Designing a minibinder for the PhiH1 repressor-like protein

The starting design is a 92-residue minibinder that lays two helices across the PhiH1 repressor-like protein from Halobacteria. All structures and outcomes described here are computed, and none has been measured.

Target sequence: MSAVYPVTREMRQPAEWMRSPADDRILELMHDEGNMTPRALSRDGDIPRIDISRDYAGDRCRELAKYGLLERLDRGLYRLTDFGEAYLEGDLDVSELEEVDDTMVDE

Starting design: NNKLSEEEKKRRIAITEEAMSSTRKRYIAYLRKAQRALEALERAEASSSSSSSSHAEIESLKSEIKSNVSLAELAQRTDMSQLELLLEILSQ

Predicted structure:
């Protein structure tokens, strides 16, 4: 189950929009500890995990979900997707992902 | 007691259905990219001589097809996981 994430981070293929190290930590925590809220990830959590604000963690979770690495399960609850797992394992170049249509363009 | 209220159930169904819609849009987009790359590859092969720059273009297009097919496969796996979640919610 456990992997040496600091070593595997060098094998990962992030996109320019990703924010290091916050995005990697968020994805790793979802993988290792399960579905989480931005509050639980941040300084405001009952057990703080990442030294970031709740608002910043929320922004990162929304961005990760916009590109498909996370998905929202409920208000403020996220889980890791198969895309997110592939990224963590070095099997996915995130720069090849596009955000899902955040505008509906009529012809 | 793990039962969801009707309001929670409706909210989670709606969120999951929207996620499935997004995943299916990704699937379609990756297939379309692979198809366009395949059409470009067929044109490049039909017009190519033995030049090295033509060969490099052909190899780049093959890589693009492979990459987008892999992305489409990941989208399919994600869609199946989302469907399983939806069925689990509906069974509550």

On the binder's first helix, Arg11 and Arg12 form salt bridges with target Asp74, and Ile15 rests on the target strand from Arg72 to Asp74. Further along, Arg26 hydrogen bonds to the target backbone and Lys33 pairs with target Glu98. The second helix sets Leu74 and Ala75 against target Phe83. Each mutant is compared with the baseline, the best design so far, and edits always refer to the binder.

The first mutant combines Ile15Gln, Arg77Ile and Ser81Asn, and computed binding drops sharply. No reliable pose emerges, so explanations rest on the old contacts. Glutamine puts a polar group where Ile15 packed against target Leu73, while asparagine may not reproduce the hydrogen bonding of Ser81 to target Arg79.

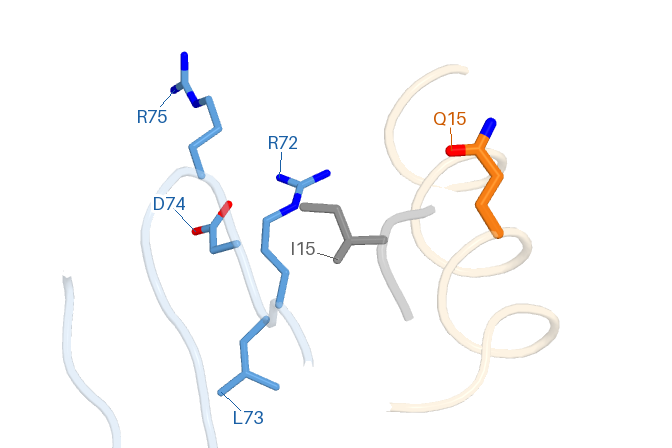
Ile15Gln overlaid on the baseline pose near target Arg72 to Arg75, with the old side chain gray, the new one orange and target residues blue. These views use one predicted model apiece and draw its polar contacts as dashes; some don't hold up in repeat predictions, and the text doesn't count them.

Arg11Gln, Arg26His and Tyr30Phe are predicted to destabilize the complex greatly, leaving its arrangement uncertain. Glutamine cannot form the salt bridge to target Asp74, and histidine may be too short to reach the backbone of target Ala65 and Lys66. Phenylalanine retains the ring that lay against target Phe83.

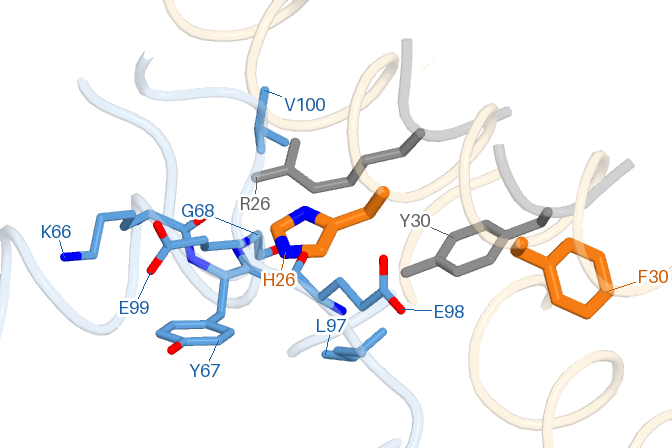
Arg26His and Tyr30Phe overlaid on the baseline pose, with target Lys66, Leu97 and Val100.

With Arg12Lys, Lys25Arg and Arg77His, computed binding falls steeply. Lys12 keeps the salt bridge to target Asp74 but packs less against it, Arg25 gains contact with target Val105, and His77 grazes target Asp82 as arginine did. These modest changes do not explain the loss.

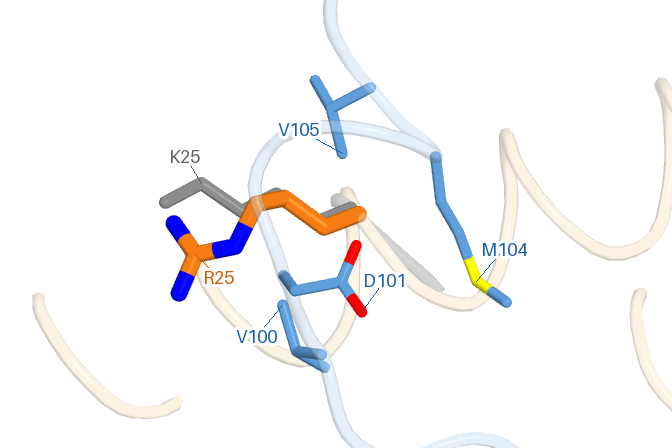
Lys25Arg beside target Val100, Met104 and Val105.

Ile15Pro, Tyr30Trp and Leu74Val send computed binding far down. Proline, which tends to disrupt helices, gives up most of the packing on the target strand, and the shorter Val74 no longer reaches target Ala86. Trp30 adds contact with target Leu97 and Val100, but elsewhere the binder loses its Arg11 salt bridge and its Ser67 hydrogen bond to target Glu96.

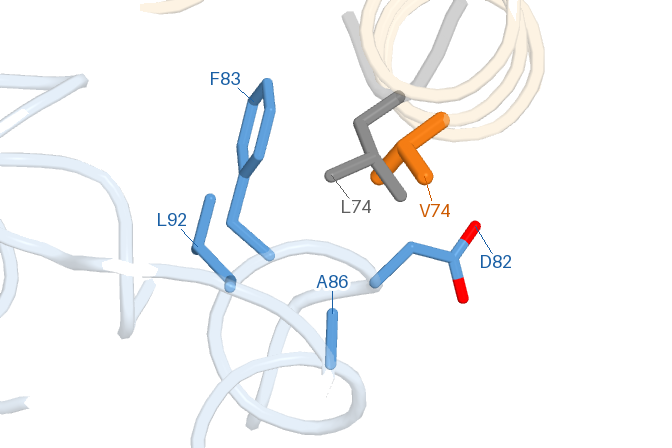
Leu74Val beside target Asp82, Phe83 and Ala86.

The mutant carrying Arg11Lys, Ser22Ala and Leu74Val is predicted to destabilize the complex severely. It has no dependable pose. Although lysine preserves the charge facing target Asp74, all three side chains shrink, which may loosen packing there and at target Val100 and Phe83.

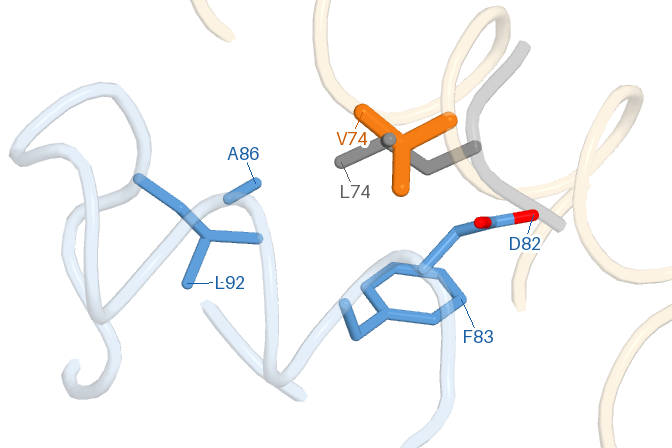
Leu74Val with target Phe83, Ala86 and Leu92.

For Arg11Glu, Arg12Gln and Ala19Leu, computed binding goes down heavily, and the binder cannot be placed with confidence. Both salt bridges to target Asp74 become impossible, and Glu11 would probably repel it. Leucine adds bulk where alanine had no lasting contact.

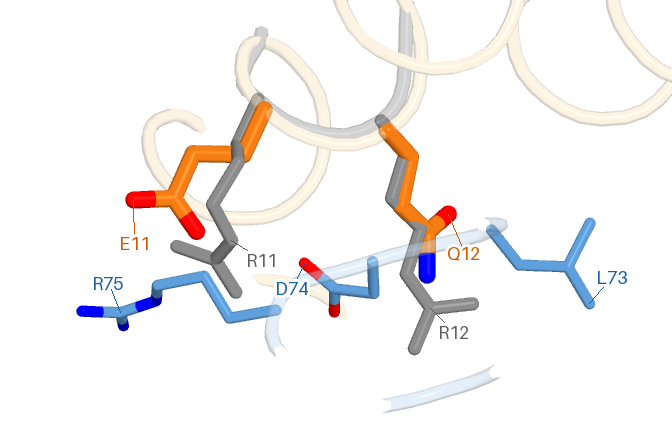
Arg11Glu and Arg12Gln overlaid on the baseline pose near target Asp74 and Arg75.

Arg12Lys, Tyr30Lys and Leu71Glu also lower computed binding greatly, with no settled pose. Tyr30 lay on target Phe83, and Leu71 lightly touched that ring and target Leu92 and Leu97. Charged groups would be costly to bury on such a hydrophobic patch.

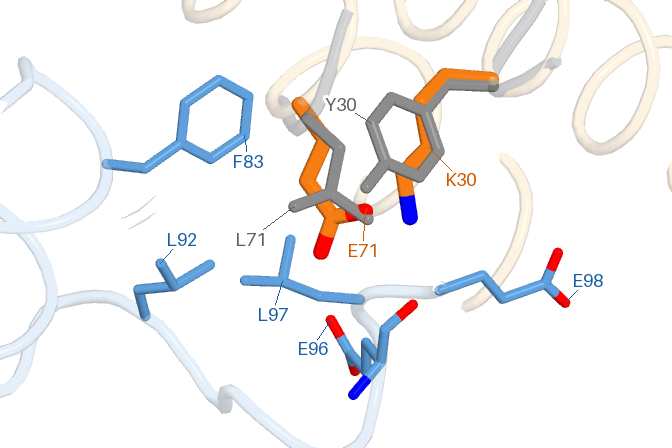
Tyr30Lys and Leu71Glu overlaid on the baseline pose near target Phe83, Leu92 and Leu97.

Together, Arg26Met, Leu71Ile and Thr78Asn are predicted to destabilize the complex strongly. The pose is again unresolved. Methionine cannot donate arginine's hydrogen bonds to the target backbone, while the other edits alter light contacts around target Phe83. Their separate effects are unknown.

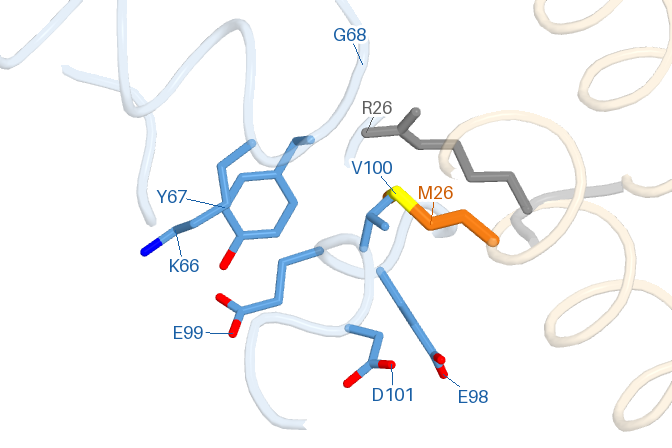
Arg26Met overlaid on the baseline pose near target Lys66 and Val100.

Computed binding plunges with Arg11Gly, Arg26Thr and Lys33Thr, and no convincing pose remains. The edits remove the partners of target Asp74 and Glu98 and shorten the reach to the target backbone. Losing three positive charges plausibly matters on this acidic surface.

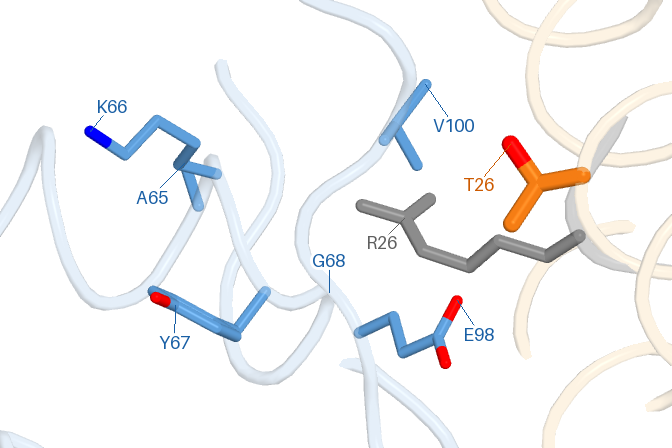
Arg26Thr overlaid on the baseline pose near target Ala65, Lys66 and Val100.

Ala19Asn, Ser22Arg and Ser81Arg are predicted to stabilize the complex. Asn19 hydrogen bonds to the backbone of target Arg72, which alanine's side chain could not do. Arg81 keeps a backbone hydrogen bond to target Arg79 and, despite their like charges, reaches a salt bridge with target Asp82. Binder Thr78 also gains a hydrogen bond to that aspartate. The new polar links may outweigh Arg22's weaker contact with target Val100. This mutant becomes the baseline.

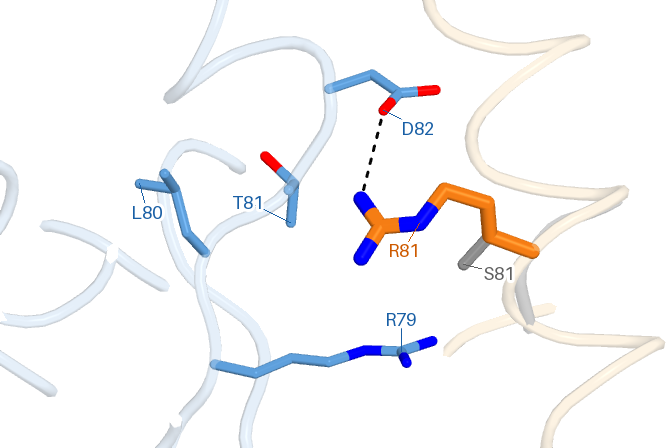
Ser81Arg beside target Arg79 and Asp82.

Adding Leu71Ile, Gln82Asp and Leu85Tyr makes computed binding go up. Ile71 packs against target Leu92 and Leu97, which leucine only brushed. Binder Asp82 trades a hydrogen bond to target Glu71 for a salt bridge with target Arg79, although it stays near the like-charged glutamate. Tyr85 contacts target Leu73 in place of Arg79. Meanwhile, binder Arg26 moves onto target Phe83, and Tyr30 leaves that ring and hydrogen bonds to the backbone of target Glu96. Leu71Ile also appeared in an earlier, poorer mutant, so the gain is best assigned to the combination. All three edits join the baseline.

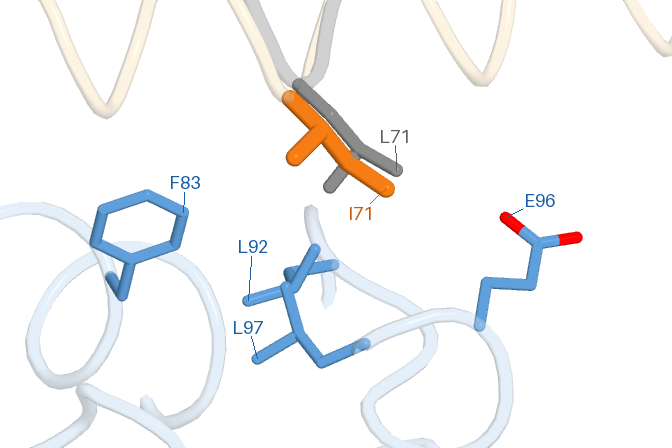
Leu71Ile among target Phe83, Leu92 and Leu97.

Arg11His, Ile15Trp and Lys33Pro bring a large fall in computed binding, without a trustworthy pose. Tryptophan may be too bulky against the target strand, and mostly neutral histidine is a poor partner for target Asp74. Proline removes the bridge to target Glu98 and may distort the helix.

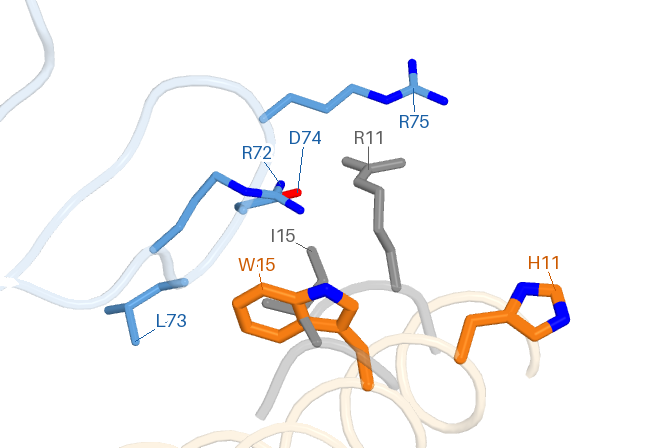
Ile15Trp and Arg11His overlaid on the baseline pose near target Arg72 to Arg75.

Arg12Leu, Arg32Phe and Ile71Phe are predicted to destabilize the complex considerably. Leu12 touches target Asp74 but cannot pair with its charge, and Phe32 loses a faint contact with the target's tail. Phe71 packs on target Leu92 and Glu96 but leaves Leu97, while binder Arg26 and Tyr30 revert toward their earlier contacts. The larger ring may fit this patch less well.

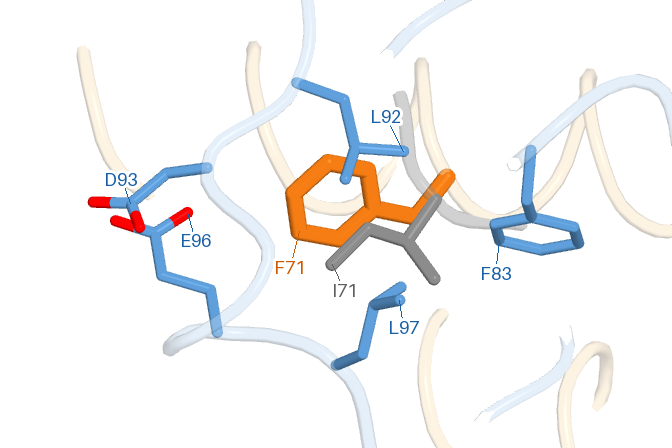
Ile71Phe beside target Leu92, Glu96 and Leu97.

Ser67Ala, Ser70Ile and Glu84Gln leave computed binding essentially unchanged. Ala67 gives up the hydrogen bond to target Glu96, Ile70 just reaches target Asp91, and position 84 still makes no lasting contact. That hydrogen bond appears dispensable here, and the baseline is retained.

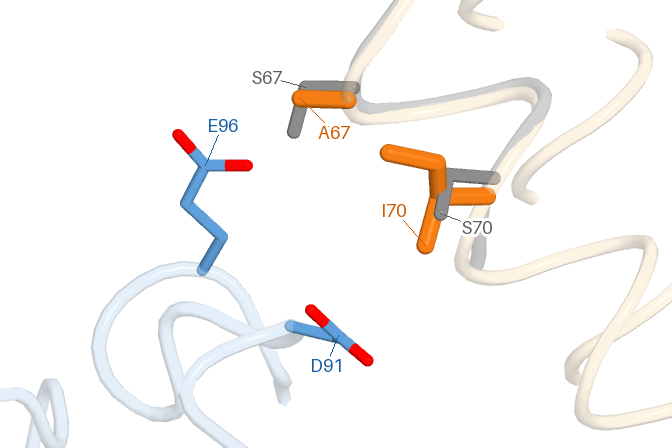
Ser67Ala and Ser70Ile near target Asp91 and Glu96.

With Arg12Ile, Thr78Val and Arg81Ser, computed binding goes down. Ile12 loses the bridge to target Asp74, and Ser81 loses those Arg81 made in the baseline with target Asp82 and Glu85. Val78 packs on target Asp82 and Phe83 but drops threonine's hydrogen bonding. A new bridge from binder Arg77 to target Asp82 apparently does not compensate.

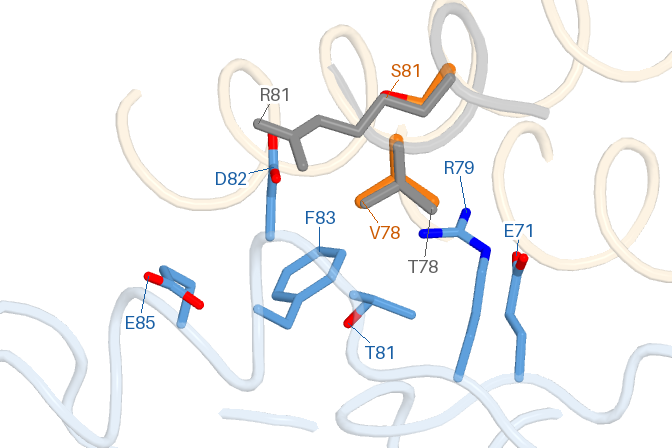
Thr78Val and Arg81Ser near target Arg79, Asp82, Phe83 and Glu85.

Arg12Met, Arg26Met and Arg77Lys are predicted to destabilize the complex. Met26 preserves packing on target Phe83 and Val100 but loses the baseline's hydrogen bond to the backbone of target Glu98. Met12 forfeits the bridge to target Asp74, while Lys77 touches target Asp82 as before. Hydrophobic length alone seems unable to replace these arginines.

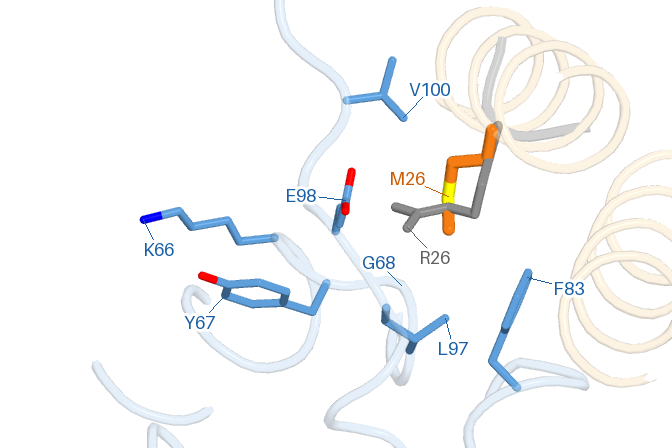
Arg26Met beside target Phe83, Glu98 and Val100.

Ile15Gly, Lys33Glu and Arg77Ser lower computed binding drastically, and the pose becomes uncertain. Glycine leaves no side chain against the target strand, glutamate would face the like charge of target Glu98, and serine probably falls short of target Asp82.

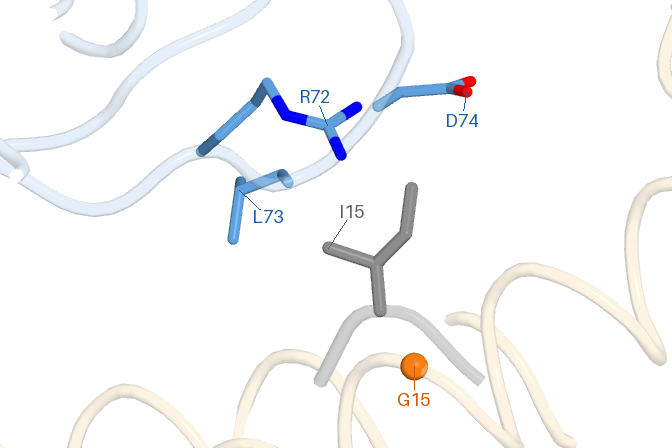
Ile15Gly overlaid on the baseline pose near target Arg72, Leu73 and Asp74.

The best design overall therefore carries Ala19Asn, Ser22Arg, Leu71Ile, Ser81Arg, Gln82Asp and Leu85Tyr. Its predicted binding is far stronger than that of the starting design, and its interface is modelled with confidence.

Final design: NNKLSEEEKKRRIAITEENMSRTRKRYIAYLRKAQRALEALERAEASSSSSSSSHAEIESLKSEIKSNVSIAELAQRTDMRDLEYLLEILSQ

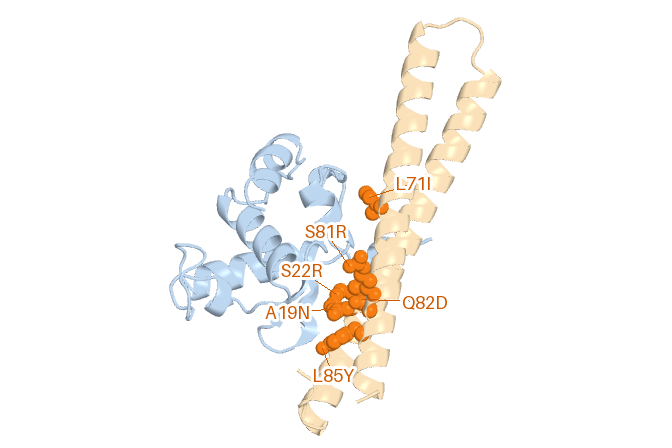
The final complex, with the target pale blue, the binder pale orange and side chains that differ from the start shown as orange spheres.

Because edits came in groups, preferences at single positions remain inferences. The predictions favor positive side chains facing the target's acids: binder Arg11 and Arg12 at target Asp74, Lys33 at target Glu98, and Arg81 at target Asp82 and Glu85. Target Arg79 offers the opposite pairing, met by binder Asp82.

They also favor medium-sized hydrophobic residues, with binder Ile15 on the strand around target Leu73 and binder Ile71 and Leu74 on the patch formed by target Phe83, Ala86, Leu92 and Leu97. Binder Tyr85 adds packing on target Leu73, and Asn19, Arg26, Tyr30 and Thr78 supply hydrogen bonds to the target backbone. Binder positions 67, 70 and 84 appear more tolerant. The predictions argue against stripping or reversing the positive charges, putting charge on the hydrophobic patch, markedly changing the size of the packing residues, and placing proline or glycine in the first helix.